A lysine projects from a helix of the DUF3574 domain-containing protein of Alphaproteobacteria, flanked by small alanines and other basic side chains. An antibody Fv was varied against this target. Every structure and every change in binding described here was computed, and none was measured.

Target sequence: MRTAQLFFGQNVGGKPGVSAAEFRKFVDEELTPRFPSGLTVLEGGGQWKGDENKLIREASKVVVLVLPNGIDANLKLNAARKAYKARFNQESVLLVTQPACVDF

Starting Fv: VH: EVQLQQPGPVLVKPGASVRMSCKASGYTFTKNIMNWVKQSHGKSLEWIGIIYPKEGTAKYNQKFKGKATLTVDTSSSTAYMELNSLTSEDSAVYYCTRDSYGDDSVSGLDYWGQGTSVTVSS VL: DVVLTQTPLSLPVNIGDQASISCKSTKSLLEADGLDQLDWYLQKPGQSPQLLIYLASNRASGVPDRFSGSGSGTDFTLKISRVEAEDLGVYYCFQDYSKPTFGSGTKLEIK

Predicted starting complex, target first:
Amino acid sequence: MRTAQLFFGQNVGGKPGVSAAEFRKFVDEELTPRFPSGLTVLEGGGQWKGDENKLIREASKVVVLVLPNGIDANLKLNAARKAYKARFNQESVLLVTQPACVDF
Amino acid sequence: EVQLQQPGPVLVKPGASVRMSCKASGYTFTKNIMNWVKQSHGKSLEWIGIIYPKEGTAKYNQKFKGKATLTVDTSSSTAYMELNSLTSEDSAVYYCTRDSYGDDSVSGLDYWGQGTSVTVSS
Amino acid sequence: DVVLTQTPLSLPVNIGDQASISCKSTKSLLEADGLDQLDWYLQKPGQSPQLLIYLASNRASGVPDRFSGSGSGTDFTLKISRVEAEDLGVYYCFQDYSKPTFGSGTKLEIK
């Protein structure tokens, strides 16, 4: 088992643009069907230095999943990230994974 | 079975526009991304852009911004590409191809149209 | 842009030979999920491209098991264990880690 964290940036074209309603629709249509055992959405914010050393800030949603290891789960993660990038014209969706022992 | 049907060869004059179709069947059109790809004679494949049929949003290779326009008609499951201001550099075979993102068991450009050959001739 | 460099550009073979095609990327294509965003396509003479291998090593549906993909990061290889006449054509690697690009192609042809 492993945990996965998906970091969904909320800016479109460098400005805030993904509404709470739009993000909720994305979760309902693209995440829950792929991960029916459940997910947790956390609110976050990212900061980094962009071109010319300019500070950039972006709100983000972090989706936390508990997943089996293997290619099936990896394909679902890949598909969800592609869907977000296409729907909201994003360049990337950060994915972090960690091994986990899980108990229900 | 998934099929992408494209029209046959077209001959057009320089400066004109051409609009070609890609009729999809055998899958849920709005749950997949449609790509367009150019292949000039004797050259490799070039990605033109994508369109997400559910939202109608398109993303273009910078090289083709202003040259190509991608649209969809979801009621007929058809994607369209229009090329404007045609020159001899636009003579090529143009493919539509499905990104398999909506089929979680596979990835990549899994189905391709047969291609539309565009010849720009004076 | 990510550049995919294929070698060789032309690969003459006899039927029954093993064939090996290299694709090298200017940037790592490996994502945090352990998936390399590299695919292989075959374009047979007079046909549109067809997907052979996705995510570096997975065979697409209907692709014979004599085709295998390997590699990770920046270096990838497509192998054909025993070339058949139907395998002739041009092989392309492809990445969509960033703006999608294709390799220059490798023509597999009879000696």

Antibody residues carry H: for the heavy chain or L: for the light and are numbered sequentially along each chain; target residues have no prefix. Each design was compared with the parent, the best design up to that point. The first parent was the starting Fv, which could not be placed reliably on the target.

When H:K59L + H:D104L was introduced, predicted binding weakened. Leucines replaced charged residues in CDR-H2 and CDR-H3, but the binding geometry remained uncertain, so no contact could explain the loss. The parent was kept.

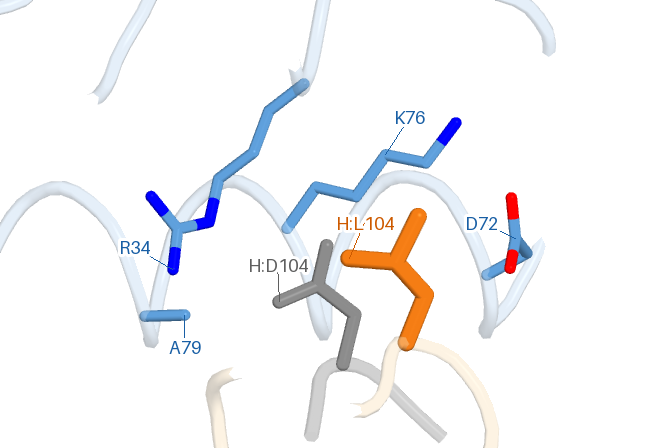
H:D104L near target R34, D72, K76 and A79, with the old side chain gray, the new one orange and target residues blue. Only one of the repeated predictions is pictured each time, with dashes for its possible hydrogen bonds; only those that persist from model to model count as bonds in the text.

For H:D104K + L:E31L, the prediction was a setback. One substitution reversed a charge in CDR-H3 and the other removed an acid from CDR-L1. Again there was no dependable geometry to interpret, and the starting Fv remained the parent.

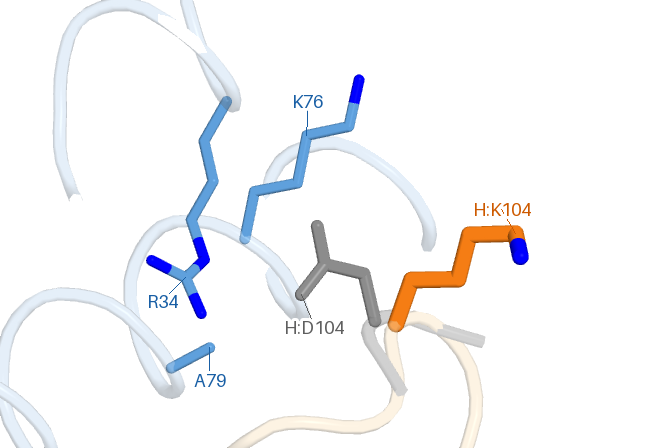
H:D104K with target R34, K76 and A79.

With H:E55L + H:Y101S included, the Fv was expected to outbind the parent, and it took the parent's place. A defined complex now emerged, with H:L55 of CDR-H2 against R87 and H:S101 of CDR-H3 against A79. Leucine can rest along the aliphatic stem of an arginine, and a small residue may approach a helical alanine more easily than tyrosine can. Either substitution could have been responsible.

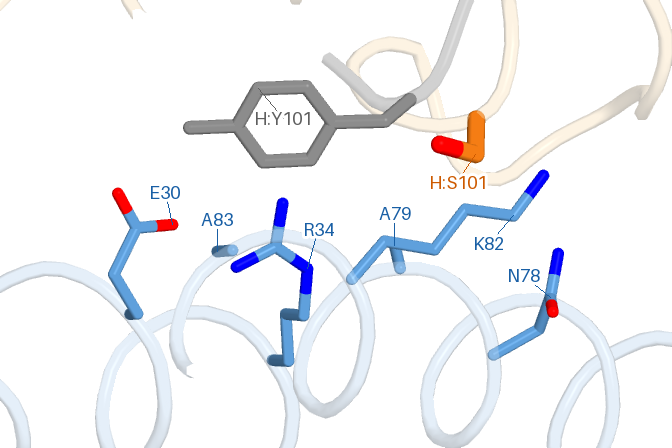
H:Y101S with target E30, R34, N78, A79, K82 and A83.

The verdict on H:S105T + L:K99T was that predicted binding was essentially unaffected. Serine and threonine at H:105 both merely grazed L75, while neither residue at L:99, in CDR-L3, made lasting contact. The pair was not adopted.

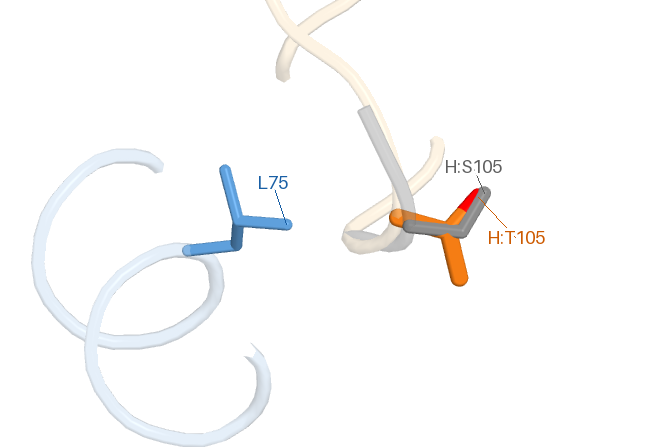
H:S105T beside target L75.

The H:S100A + H:S101A + H:V106M variant gained predicted affinity and became the parent. H:100 stayed clear of the target, H:A101 lay against A79 as serine had, and H:M106 brushed L75 as valine had. Shedding hydroxyl groups might have eased burial of CDR-H3, but the unchanged contacts did not account for the gain.

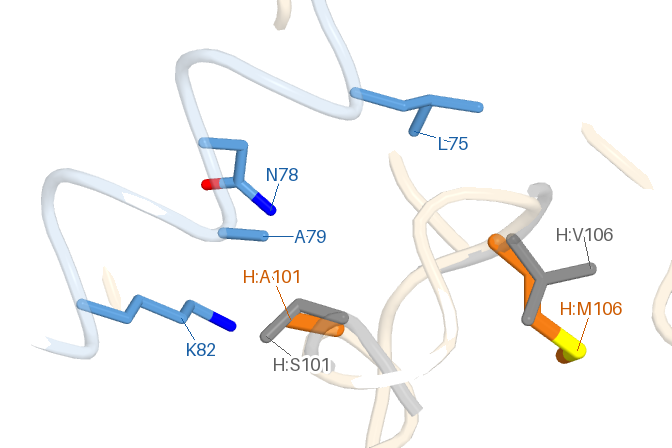
H:S101A and H:V106M with target L75, N78, A79 and K82.

Introducing H:S107D + L:Q37K improved modelled binding, and both were carried forward. The CDR-H3 serine had only skimmed N78 and K82; aspartate hydrogen-bonded to N78 and formed a salt bridge with K82. In CDR-L1, lysine turned the glutamine's faint contact with N78 into a hydrogen bond, although it brought a positive charge near R81. H:A101 also settled against K82, and L:L35 against N78. The new polar bonds probably outweighed the repulsion.

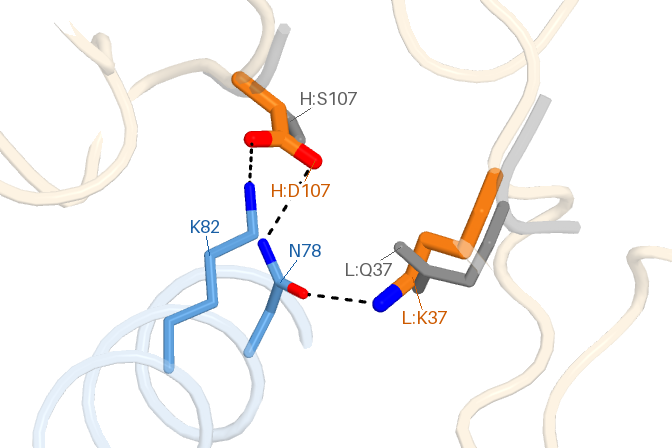
H:S107D and L:Q37K with target N78 and K82.

H:I33M + L:L35V amounted to a predicted setback and was discarded. In CDR-H1, methionine kept the isoleucine's contacts with K82 and A86 and added A83. In CDR-L1, the shorter valine retained N74 but no longer reached N78. Elsewhere, L:A32 gained a backbone hydrogen bond to T97, and H:I50 left A86. Thinner packing around N78 was one possible cause, though the two substitutions could not be separated.

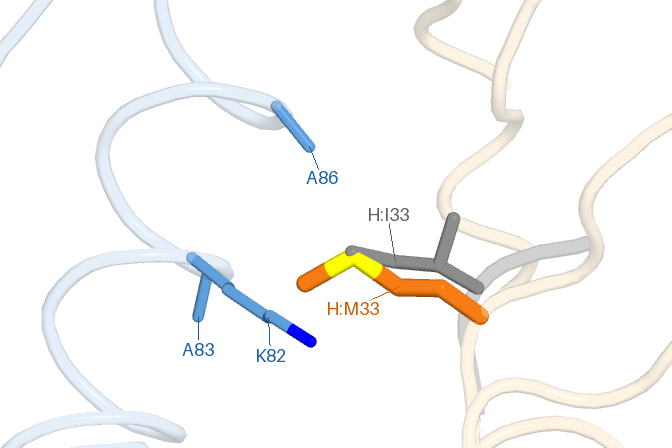
H:I33M with target K82, A83 and A86.

Carrying L:L35M + L:N58L, the Fv was expected to underperform the parent, which stayed. Methionine held N74 but exchanged N78 for I71, while the CDR-L2 leucine lay against L75 where asparagine had grazed I71. The whole Fv shifted. H:Y52, H:L55 and H:T57 met N89, but H:Y52 lost its hydrogen bond to E30, H:I33 left K82 and H:I50 left A86. The added hydrophobic contacts apparently did not repay that disturbance.

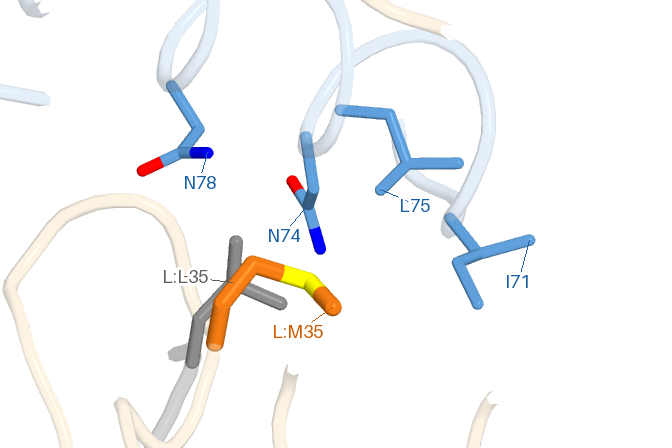
L:L35M with target I71, N74, L75 and N78.

For H:I33L alone, the result was better predicted binding and a new parent. Leucine touched K82 and A86 just as isoleucine had, while H:Y52 gained packing against E30 and H:I50 lost A86. Moving the branch one carbon outward may have improved the fit against the helix and let the tyrosine settle. The H:I50 contact was evidently dispensable here.

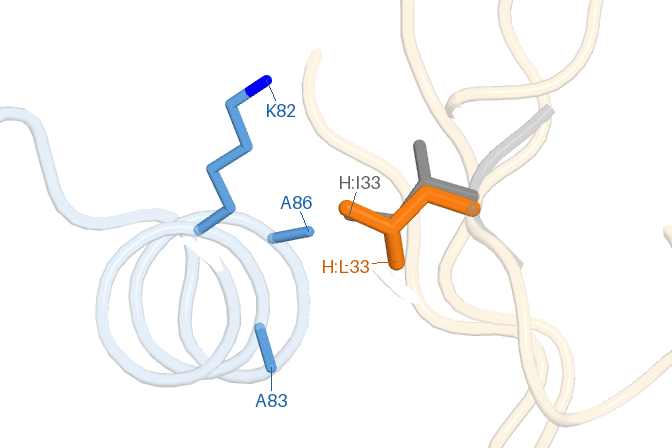
H:I33L with target K82, A83 and A86.

The H:S105T variant kept about the predicted affinity of the parent and was not taken up. Tested alone, the extra methyl group still left only a glancing contact with L75, suggesting that this position lay at the margin of the interface.

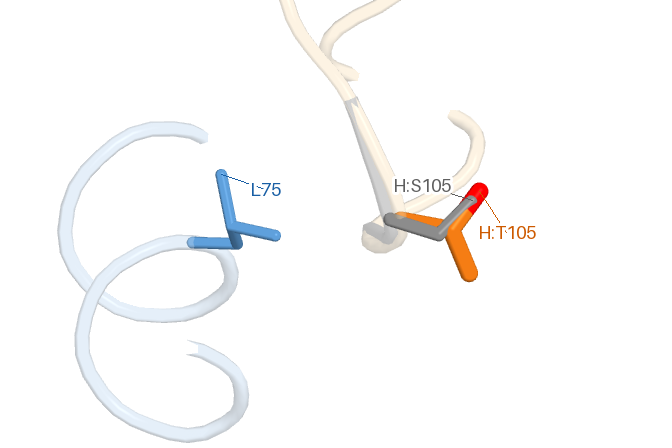
H:S105T next to target L75.

When H:G102V + L:L35F + L:L55F was introduced, modelled binding fell sharply, and the parent stood. In CDR-H3, valine made a backbone hydrogen bond to R34, which glycine had scarcely touched. L:F35 traded N78 for I71 while keeping N74, and L:F55 of CDR-L2 pressed against L75 and N78 where leucine had only brushed L75. However, H:Y52 lost its packing against E30 and A83, and the H:K54 salt bridge moved from E30 to E29. The combined bulk may have unseated CDR-H2.

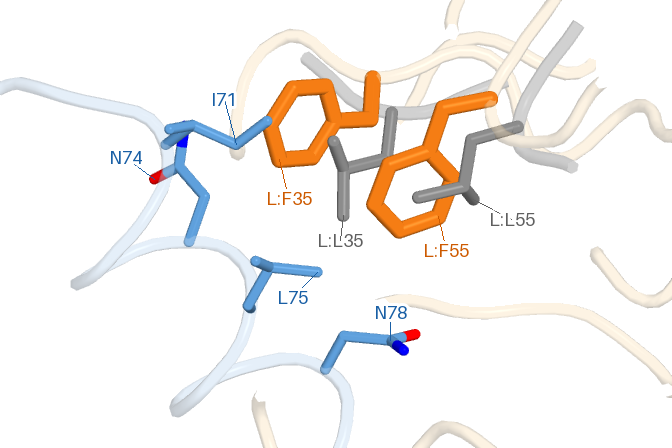
L:L35F and L:L55F with target I71, N74, L75 and N78.

H:D99E + L:Y97E proved a large setback in the prediction and was dropped. Glutamate in CDR-H3 preserved the aspartate's packing and salt bridge with K82, and neither residue at L:97, in CDR-L3, engaged the target steadily. Yet the Fv moved: H:L33 left K82, H:Y52 abandoned E30 and met N89, and H:K31 paired with E29 while nearing the like-charged R87. The longer acid may have held K82 at the expense of neighbouring contacts, although the light-chain charge could also have contributed.

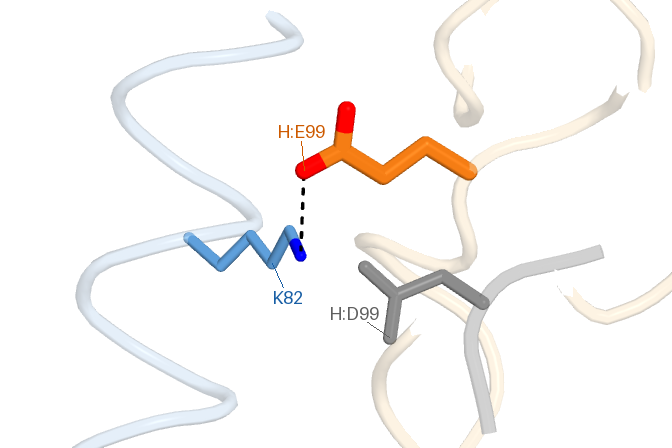
H:D99E beside target K82.

With H:Y52R + H:T57V in CDR-H2, the Fv was expected to fall far short of the parent, which was retained. Tyrosine had hydrogen-bonded to E30 and R87 and lain against both, as well as A83 and A86. Arginine formed a salt bridge with E30 but covered only A86 and R87, placing its charge beside the latter. Valine, lacking the threonine hydroxyl, lost the hydrogen bond to the R87 backbone and just grazed A86. H:K54 also switched from E30 to E29. The new ion pair seemed a poor exchange for this network.

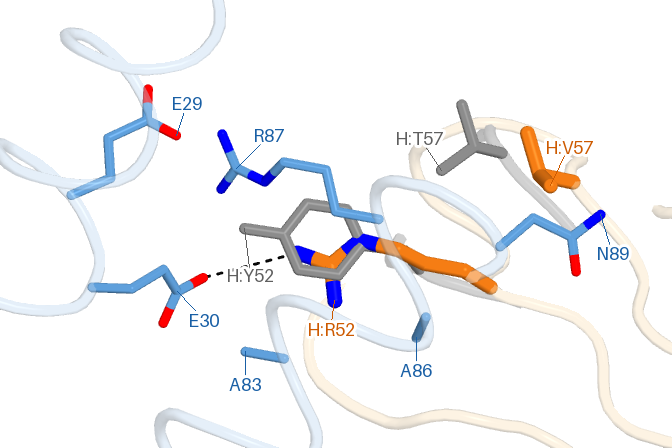
H:Y52R and H:T57V with target E29, E30, A83, A86, R87 and N89.

H:T57N left computed binding essentially unaffected, so threonine stayed. Asparagine preserved the hydrogen bond to the R87 backbone and added packing against that residue, while H:K54 lost its salt bridge with E30. Either polar side chain appeared able to serve as the backbone's partner.

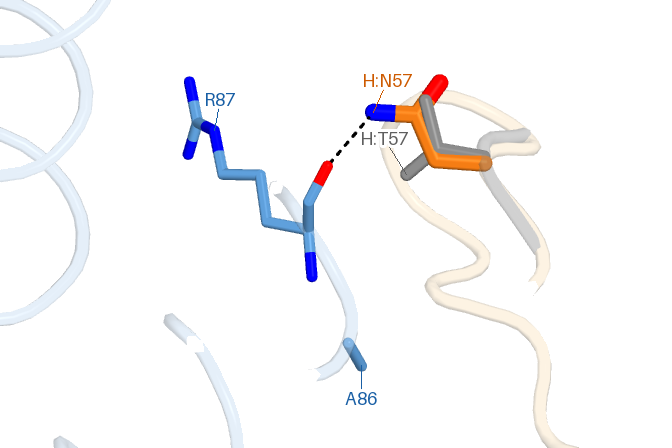
H:T57N with target A86 and R87.

The L:D36M + L:Y97K variant gained predicted affinity and replaced the parent. Neither aspartate nor methionine at L:36, in CDR-L1, made persistent contact, and L:K97 only brushed K85, where tyrosine had had no steady partner. These contacts did not explain the improvement; an effect on loop conformation was possible.

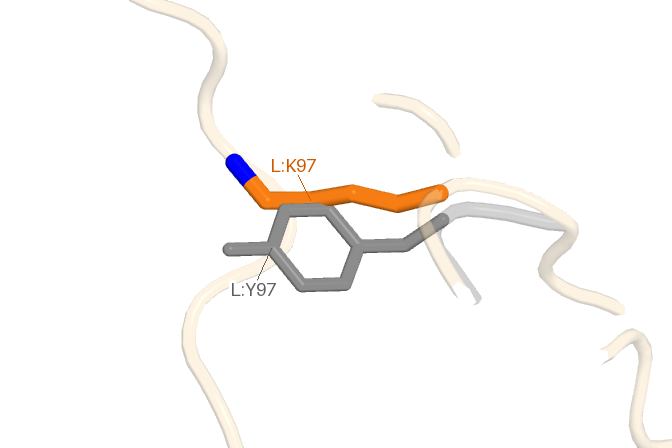
L:Y97K, with no target residue close enough to be drawn.

When H:D107M was introduced, predicted binding weakened, and aspartate was kept. Methionine lay against L75 and N78 but gave up the hydrogen bond to N78 and the salt bridge with K82. H:A101 also lost K82, and H:K59 lost N89. This single substitution suggested that the carboxylate was worth more here than added hydrophobic contact.

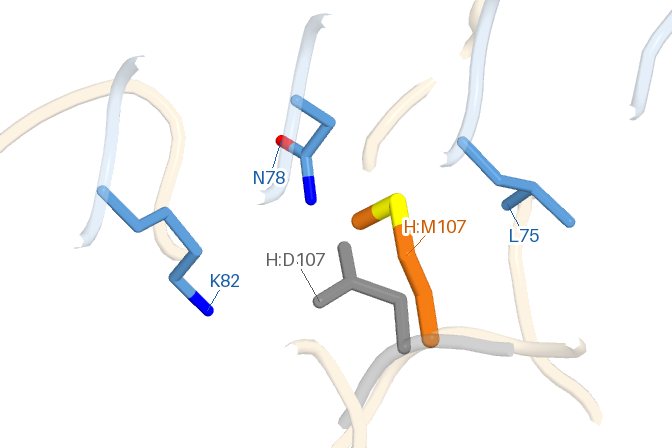
H:D107M with target L75, N78 and K82.

The best design overall was the one that added L:D36M + L:Y97K to the earlier accepted substitutions. It was predicted to bind far better than the starting Fv, through a confidently modelled interface.

Final Fv: VH: EVQLQQPGPVLVKPGASVRMSCKASGYTFTKNLMNWVKQSHGKSLEWIGIIYPKLGTAKYNQKFKGKATLTVDTSSSTAYMELNSLTSEDSAVYYCTRDAAGDDSMDGLDYWGQGTSVTVSS VL: DVVLTQTPLSLPVNIGDQASISCKSTKSLLEADGLMKLDWYLQKPGQSPQLLIYLASNRASGVPDRFSGSGSGTDFTLKISRVEAEDLGVYYCFQDKSKPTFGSGTKLEIK

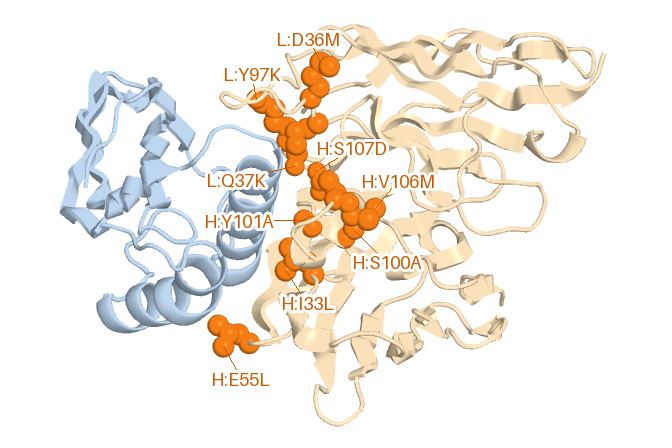
The final complex, with the target pale blue, the binder pale orange and side chains that differ from the start as orange spheres.

Taken together, the predictions favored a binder that surrounded K82 with aspartates, at H:99, H:107 and L:96, and fitted H:L33 and a small H:A101 against the same helix. The case for the acid was clearest at H:107, which also bonded to N78. Further charges were matched by H:D104 with R34, L:E31 with R81, H:K54 with E30 and H:K59 with E91, though none was tested alone. Around R87, the favored arrangement was tyrosine at H:52 reaching across to E30, leucine at H:55, and threonine or asparagine at H:57 bonding to the backbone. In the light chain, L:D33 and L:L35 met N74, and L:K37 bonded to N78.

The predictions disfavored combinations that replaced the interfacial acids or L:L35, put arginine beside R87, or added bulky hydrophobic groups near I71 and L75. New contacts tended not to pay when they came with the loss of the hold on K82 or of the H:Y52 network.